Ranking nanobody variants against a bacterial nuclease

The chemical problem at this site is that greasy and charged groups sit close together. The target, a nuclease from Pseudomonadota, presents methionines and other nonpolar side chains among arginines and acidic residues, so a binder has to cover the former without stranding the latter away from water. The structures and binding effects described here all come from computation, and none is an experimental finding.

Target sequence: MRLVIFLLTLSALGQSAFAETVITGDQFRVVDGDTVHIGSHKIRLIGIDAPERHQQCRNDENIRWDCGRVATDMLAGMLESADGGIRCVITGRDKYQRLLGTCYANMGDGGSVEGGIDVQKALIRSGFAVAEYADQYIPDEEAARKAERGIWSGCFTRPKKWRRKHRDCD

Starting nanobody (VHH): QVQLQESGGGLVQPGGSLRLSCAASGFTFSDHFMSWVRQAPGEGREWVSSINFDGDFKYYADSVKGRFTIARDNVKNTLYLLMDSLKSDDTAVYYCARSISGYGPSSWGQGTQVTVSS

Backbone model:
Amino acid sequence: MRLVIFLLTLSALGQSAFAETVITGDQFRVVDGDTVHIGSHKIRLIGIDAPERHQQCRNDENIRWDCGRVATDMLAGMLESADGGIRCVITGRDKYQRLLGTCYANMGDGGSVEGGIDVQKALIRSGFAVAEYADQYIPDEEAARKAERGIWSGCFTRPKKWRRKHRDCD
Amino acid sequence: QVQLQESGGGLVQPGGSLRLSCAASGFTFSDHFMSWVRQAPGEGREWVSSINFDGDFKYYADSVKGRFTIARDNVKNTLYLLMDSLKSDDTAVYYCARSISGYGPSSWGQGTQVTVSS
């Protein structure tokens, strides 16, 4: 099993830089469907865009549902399911000083995926976020859309357009 | 025609256990998020638990967390709810739903009655 192991030493071998590139923990607070706090670290999940916290979608019967709140709850539940902890690989910061990262849920006993389950991928595949700002999750979005999962079960406004007050499903 | 049929309800004493089942047909079960929702007499429907399409992630309302366990068998197209440490407040008709976290209807079963009383 190849794991990314953070070896903490007293040497000056640059280990402090690796501490900022990988964040681990089991104490978290989910802010919305693509933002989580682990300890004092504010992490924006890269490559995805989740419905805004107060955003509504429509289901396959054209009935409104609180898809923003549900996406928030789904992220929280994914992280709560991680008996082996949460590991976030940080690749940058945004202009609001949030860490930009990819988070992995370790299901304990090795789980079904080496290194843990990619939380962004799981959110997209479940239909609780869209692929945005990068190409890596486009195939996962396509799978969710074709299976009509989550927000893809009916009409919704992409979160970026919703933030701009373009409400296509009104 | 989505069909969902719940079973396994009954009368149980406080502290007891029950296992609910929901047989699903008429859709590709393994492609869908599944939920349990309950309704006590004179109350609105309350979301209880949800499970993602391959079972990797399980979600619980605060009122049942630690006492209830959701599971699915994608070979048998069956959803389960194992209920432990039952309380009188758990008395309700329990419904299986193909819906997201119990919000908005997709398809519902007929329900199965759970009654917790001394």
């Amino acid at each position: 099993m190849r794991l990314v192991i953070f070896l903490l030493t007293l040497s000056a071998l640059g280990q402090s830089a690796f501490a900022e590139t990988v964040i681990t923990g089991d104490q978290f607070r989910v802010v919305d469907g693509d933002t989580v706090h682990i300890g004092s670290h504010k992490i924006r999940l890269i490559g995805i865009d989740a419905p805004e916290r107060h955003q509504q979608c429509r289901n396959d019967e054209n009935i409104r549902w609180d898809c923003g709140r549900v996406a928030t709850d789904m992220l929280a539940g994914m992280l709560e399911s991680a008996d082996g902890g949460i590991r976030c690989v940080i690749t940058g910061r945004d202009k609001y000083q949030r860490l930009l990262g990819t988070c992995y849920a370790n299901m304990g006993d090795g789980g079904s995926v080496e290194g843990g389950i990619d939380v962004q991928k799981a959110l997209i595949r479940s239909g609780f976020a869209v692929a945005e700002y990068a190409d890596q999750y486009i195939p996962d979005e396509e799978a969710a859309r074709k299976a009509e999962r989550g927000i893809w079960s009916g009409c919704f406004t992409r979160p970026k357009k919703w933030r701009r007050k373009h409400r296509d499903c009104d | 025609q989505v069909q969902l049929q719940e079973s396994g309800g009954g009368l149980v004493q406080p502290g007891g256990s029950l296992r609910l089942s929901c047989a699903a047909s008429g859709f590709t079960f393994s492609d869908h998020f599944m939920s349990w929702v309950r309704q006590a007499p004179g109350e609105g429907r309350e979301w209880v638990s949800s499970i993602n399409f391959d079972g990797d992630f399980k979600y619980y309302a605060d009122s049942v967390k630690g006492r209830f366990t959701i599971a699915r068998d994608n070979v048998k197209n069956t959803l389960y709810l194992l209920m432990d440490s039952l309380k009188s407040d758990d008395t309700a008709v329990y419904y299986c739903a193909r819906s997201i976290s119990g919000y908005g209807p997709s398809s519902w079963g007929q329900g199965t009655q759970v009654t917790v009383s001394s």

Numbering runs sequentially along each chain and follows no antibody scheme. At the start, the binder's CDR2 places F53 against target R125, S126 and R149, and F57 against target M78, S81, M107, I117 and A122. CDR1 reaches target M74 and R149, while CDR3 lies over target R69, V70 and F128. Each mutant is made from and compared with the template, meaning the best design so far.

1. F57I+G104D is inferior to the starting design by the score. In the template, F57 in CDR2 covers a mostly nonpolar patch, and G104 in CDR3 only grazes target N59. The mutant cannot be placed reliably on the target, so its contacts are unknown. Losing the ring could cost packing, and aspartate could restrict the loop or add an unwelcome charge, but these effects cannot be separated. Neither edit is kept.

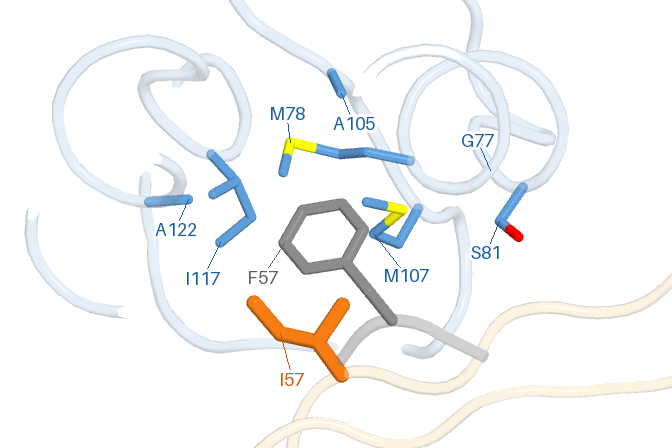
F57I near target M78, M107, I117 and A122, with the old side chain in gray, the new one in orange and target residues in blue. Throughout, dashed lines are the polar contacts of just the one model drawn; the text goes by what most predictions agree on, which may be fewer bonds.

2. H32W leaves computed binding about where it was. Histidine at this CDR1 position just brushes target A147, and the larger tryptophan does no more. Binder Y59 picks up a contact with target M78, to no evident benefit. The extra ring area probably finds little to cover, and the template is unchanged.

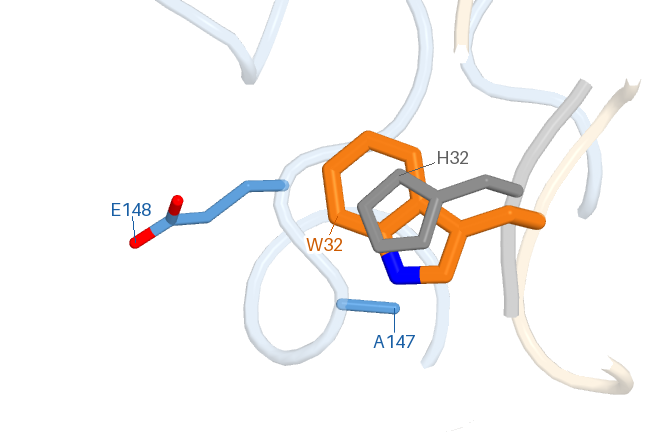
H32W beside target A147 and E148.

3. F53Y+D56R comes out roughly level with the template. In CDR2, tyrosine at 53 keeps the contact with target R149 but gives up those with R125 and S126. Position 56 rests against target I117 as either aspartate or arginine. This suggests that another aromatic is tolerated at 53 and that the sign of the charge matters little at 56, although opposing effects could be cancelling. The edits are not carried forward.

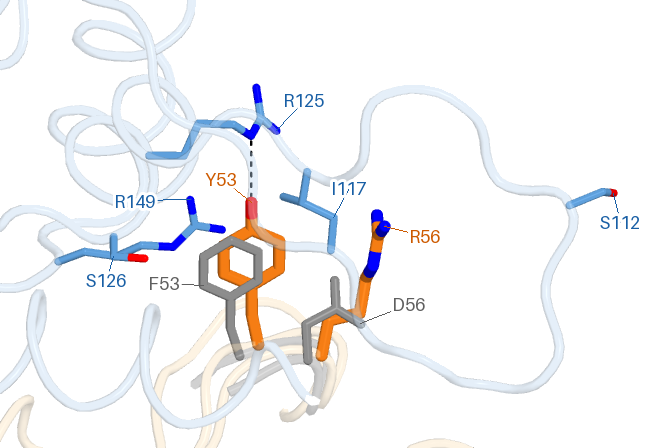
F53Y+D56R with target I117, R125, S126 and R149.

4. With N52T+S101G, computed binding goes up. N52 in CDR2 has no consistent partner, whereas threonine lightly touches target S126. In CDR3, S101 skims target V70, and glycine skims M74 and F128 as well. Elsewhere, binder Y59 gains a hydrogen bond to the backbone of target M74, and F57 loses its contact with target S81. Since the direct contacts are so light, the loops may simply settle better, and neither edit can claim the credit alone. Both enter the template.

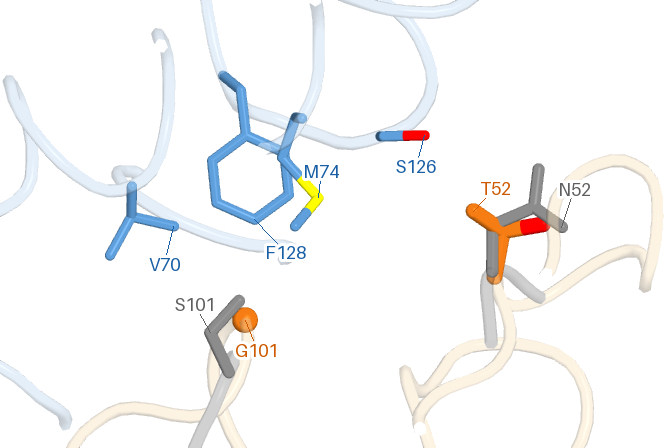
N52T+S101G among target V70, M74, S126 and F128.

5. F53S is far inferior by the score. The template's F53 now lies against target R125 and R149, and the serine mutant has no dependable bound position. An aromatic ring can rest on both the aliphatic stem and the flat charged head of an arginine, and serine is probably too small to do either. F53 stays.

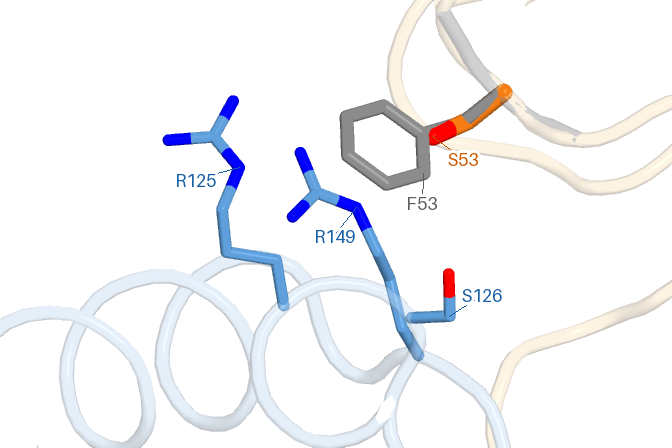
F53S, overlaid on the template's pose, with target R125, S126 and R149.

6. F57I+S106H sends computed binding sharply down. Before the edits, F57 contacts target M78, M107, I117 and A122, while S106 in CDR3 hardly reaches target D60. Afterwards, no trustworthy complex is predicted. F57I is shared with mutant 1, which casts suspicion on swapping a flat ring for a branched chain, but it has a companion edit both times. The template stands.

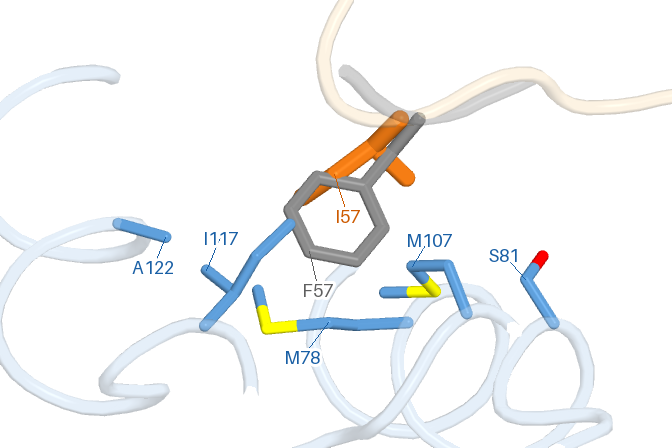
F57I facing target M78, S81, M107, I117 and A122.

7. F53E scores far below the template. A carboxylate next to target R125 and R149 looks like a recipe for salt bridges, yet the ring's packing is replaced by no credible binding mode. A likely reason is that exposed arginines are already well solvated, so pairing with them repays little of the lost ring contact. The edit is dropped.

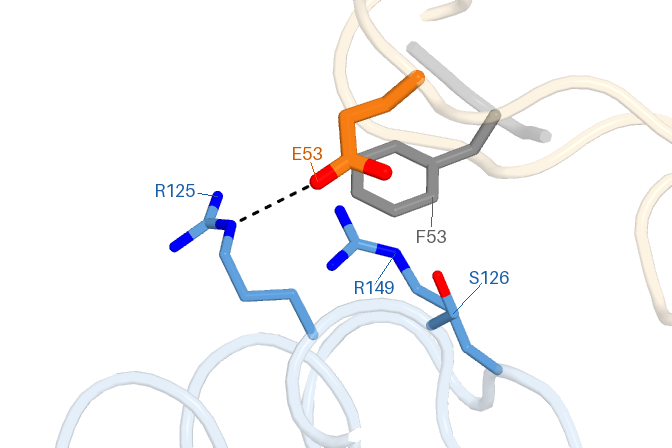
F53E next to target R125, S126 and R149.

8. For F53Q+F57Q, computed binding falls steeply. The mutant loses both CDR2 rings, one from the target's arginine pair and one from the patch around target M78 and I117, and its placement becomes uncertain. Glutamine has reasonable length, but a flexible polar chain is presumably a poor substitute for a broad nonpolar face. Both phenylalanines are retained.

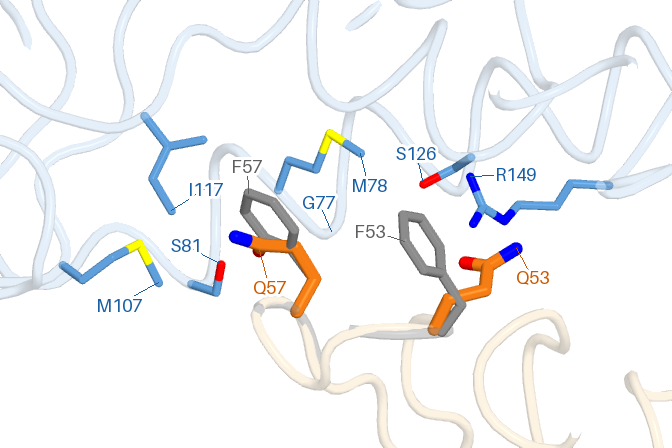
F53Q+F57Q, overlaid on the template's pose, with target M78, M107, I117, S126 and R149.

9. F53D is inferior by a wide margin. Where phenylalanine leans on target R125 and R149, aspartate yields no interface reliable enough to read. Serine, glutamate and aspartate have now each done badly as single edits, while the mutant carrying tyrosine held level. The simplest inference is that this spot favors a ring over a complementary charge, and the template keeps F53.

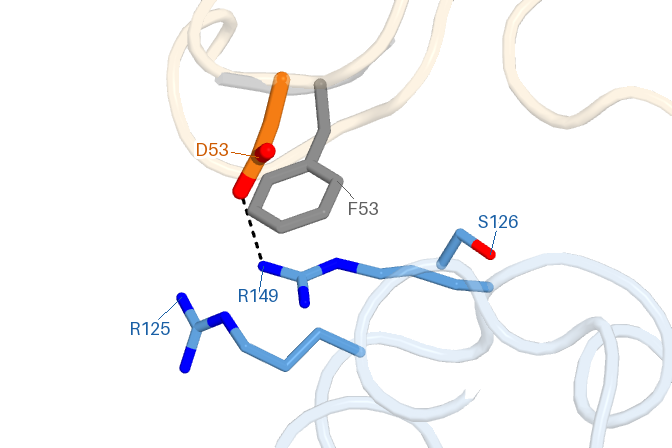
F53D alongside target R125, S126 and R149.

10. D56L+Y103R is superior by the score. Leucine at 56 keeps the contact with target I117, and is chemically a more natural neighbor for it than aspartate. In CDR3, Y103 had been resting on target W65 and V70, whereas arginine loses that packing and sits near the like charge of target R69. Binder F33 also loses its contact with target F128. The contacts do not readily explain the gain, though a benefit from leucine may outweigh a cost from arginine. Both edits go forward.

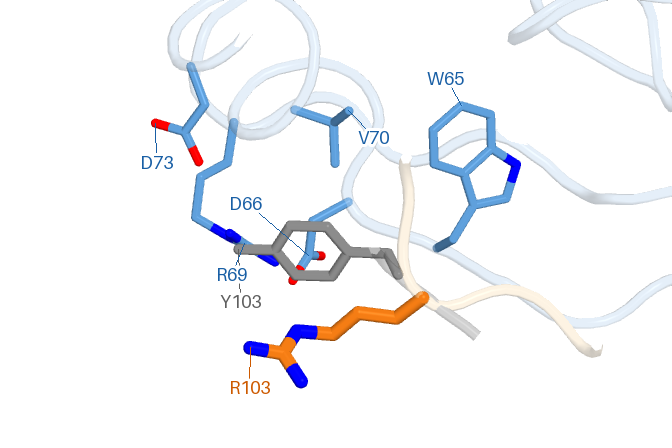
Y103R near target W65, R69, V70 and D73.

11. F57D+I100E brings a large drop in computed binding. In the template, F57 occupies its nonpolar patch and I100 in CDR3 sits against target W65. The mutant has no convincing docked arrangement. Both edits put a carboxylate where hydrocarbon had been, and stripping water from unpaired charges is costly, so either could be responsible. Neither is adopted.

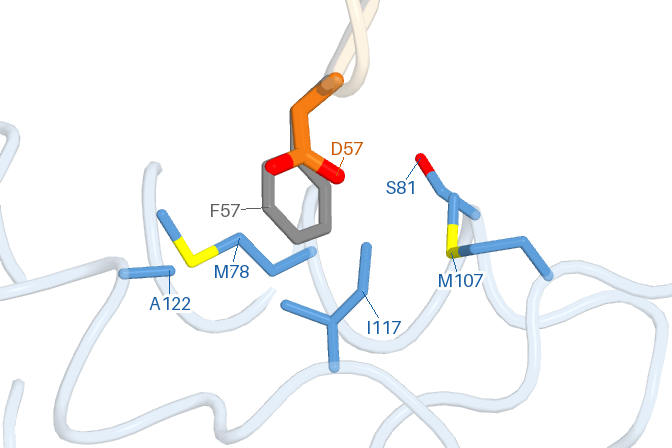
F57D, overlaid on the template's pose, with target M78, M107, I117 and A122.

12. F57Y is far inferior to the template by the score. Only a hydroxyl is added, yet the packing against target M78, M107, I117 and A122 gives way to a complex that cannot be modelled with confidence. The patch may lack either room or a hydrogen bond partner for that group. This single edit suggests that being aromatic is not enough at 57, and phenylalanine remains.

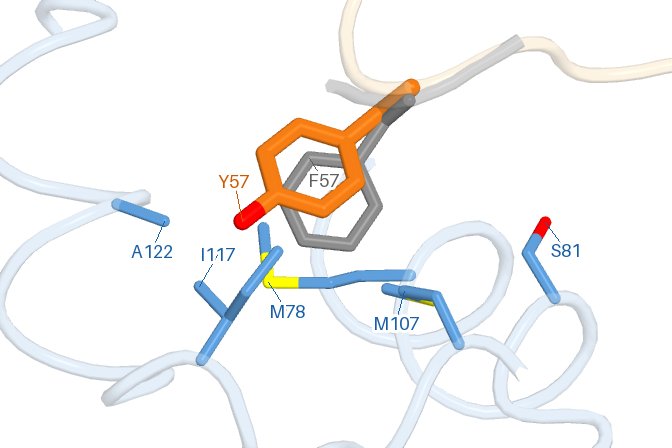
F57Y with target M78, S81, M107, I117 and A122.

13. G102I raises computed binding. Glycine at this CDR3 position makes only glancing contact with target W65 and V70, while isoleucine packs against D73 and M74. Binder F33 gains a contact with target S126, and binder R103 is no longer close to target R69. Added packing and relief of charge repulsion may both contribute. The mutant becomes the template.

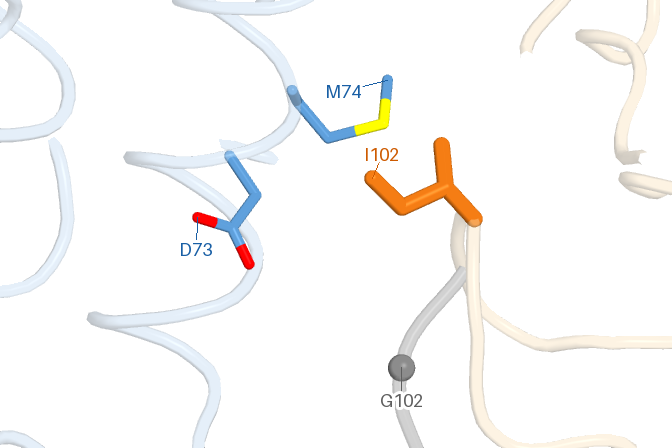
G102I beside target D73 and M74, with the previous binder overlaid on the new pose.

14. R103Y, which restores the starting residue, is superior by the score. Arginine has no stable target contact in this template, whereas tyrosine rests on target V70 and hydrogen bonds to D73. Both ring and hydroxyl therefore appear useful here. That fits the idea that leucine drove the gain in mutant 10, although position 102 has changed in the meantime, so it is not proof. Y103 is kept.

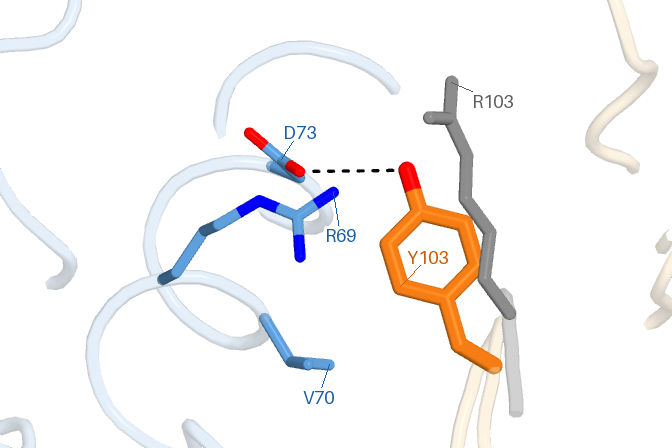
R103Y with target R69, V70 and D73.

15. With M33 and V104 introduced as F33M+G104V, computed binding goes up. In CDR1, F33 touches target M74, S126, F128 and R149, and methionine keeps only M74. In CDR3, G104 has no lasting contact, while valine packs against target W65. The new nonpolar contact may outweigh those lost, or the flexible methionine may ease the fit, but the pair does not reveal which. Both edits are accepted.

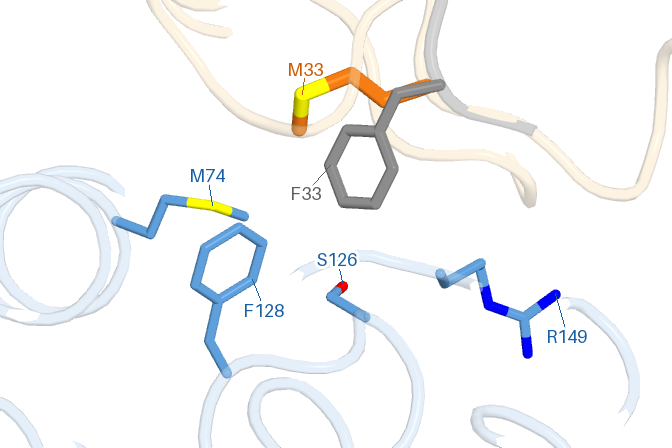
F33M among target M74, S126, F128 and R149.

Mutant 15 is the best design overall. It is far superior to the start by the score, its interface is predicted with confidence, and it carries F33M+N52T+D56L+S101G+G102I+G104V.

Final sequence: QVQLQESGGGLVQPGGSLRLSCAASGFTFSDHMMSWVRQAPGEGREWVSSITFDGLFKYYADSVKGRFTIARDNVKNTLYLLMDSLKSDDTAVYYCARSIGIYVPSSWGQGTQVTVSS

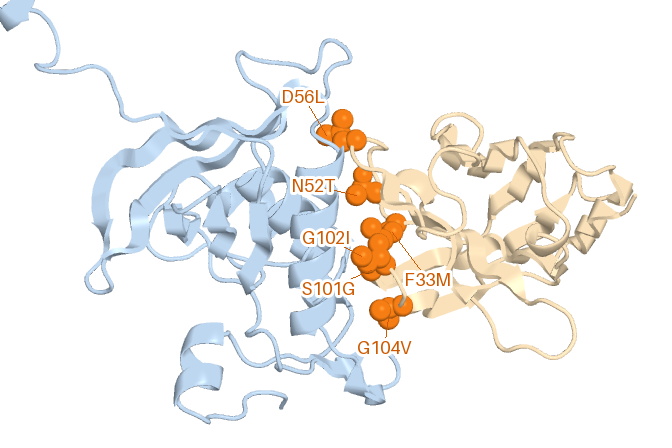
The whole final complex, with the target in pale blue, the binder in pale orange and side chains that differ from the start as orange spheres.

So what does this target want from a binder? The predictions most clearly favor two rings in CDR2. Position 53 needs an aromatic face against target R125 and R149, with tyrosine apparently tolerated. Position 57 does best with phenylalanine against target M78, M107, I117 and A122. Around them, the best design has L56 on target I117, M33 on target M74, and hydrogen bonds from binder Y59 to the backbone of target M74 and from binder D31 to target R149.

In CDR3, the predictions favor a largely nonpolar stretch with one polar anchor. I100 meets target W65, G150 and S153, I102 meets target D73 and M74, V104 meets target W65, and Y103 hydrogen bonds to target D73. The evidence is firmest for I102 and Y103, since M33, T52, L56, G101 and V104 all arrive in pairs of edits. By the same predictions, avoid small polar or acidic residues at 53, any of the tested replacements at 57, including tyrosine, and the assumption that a target arginine calls for a carboxylate.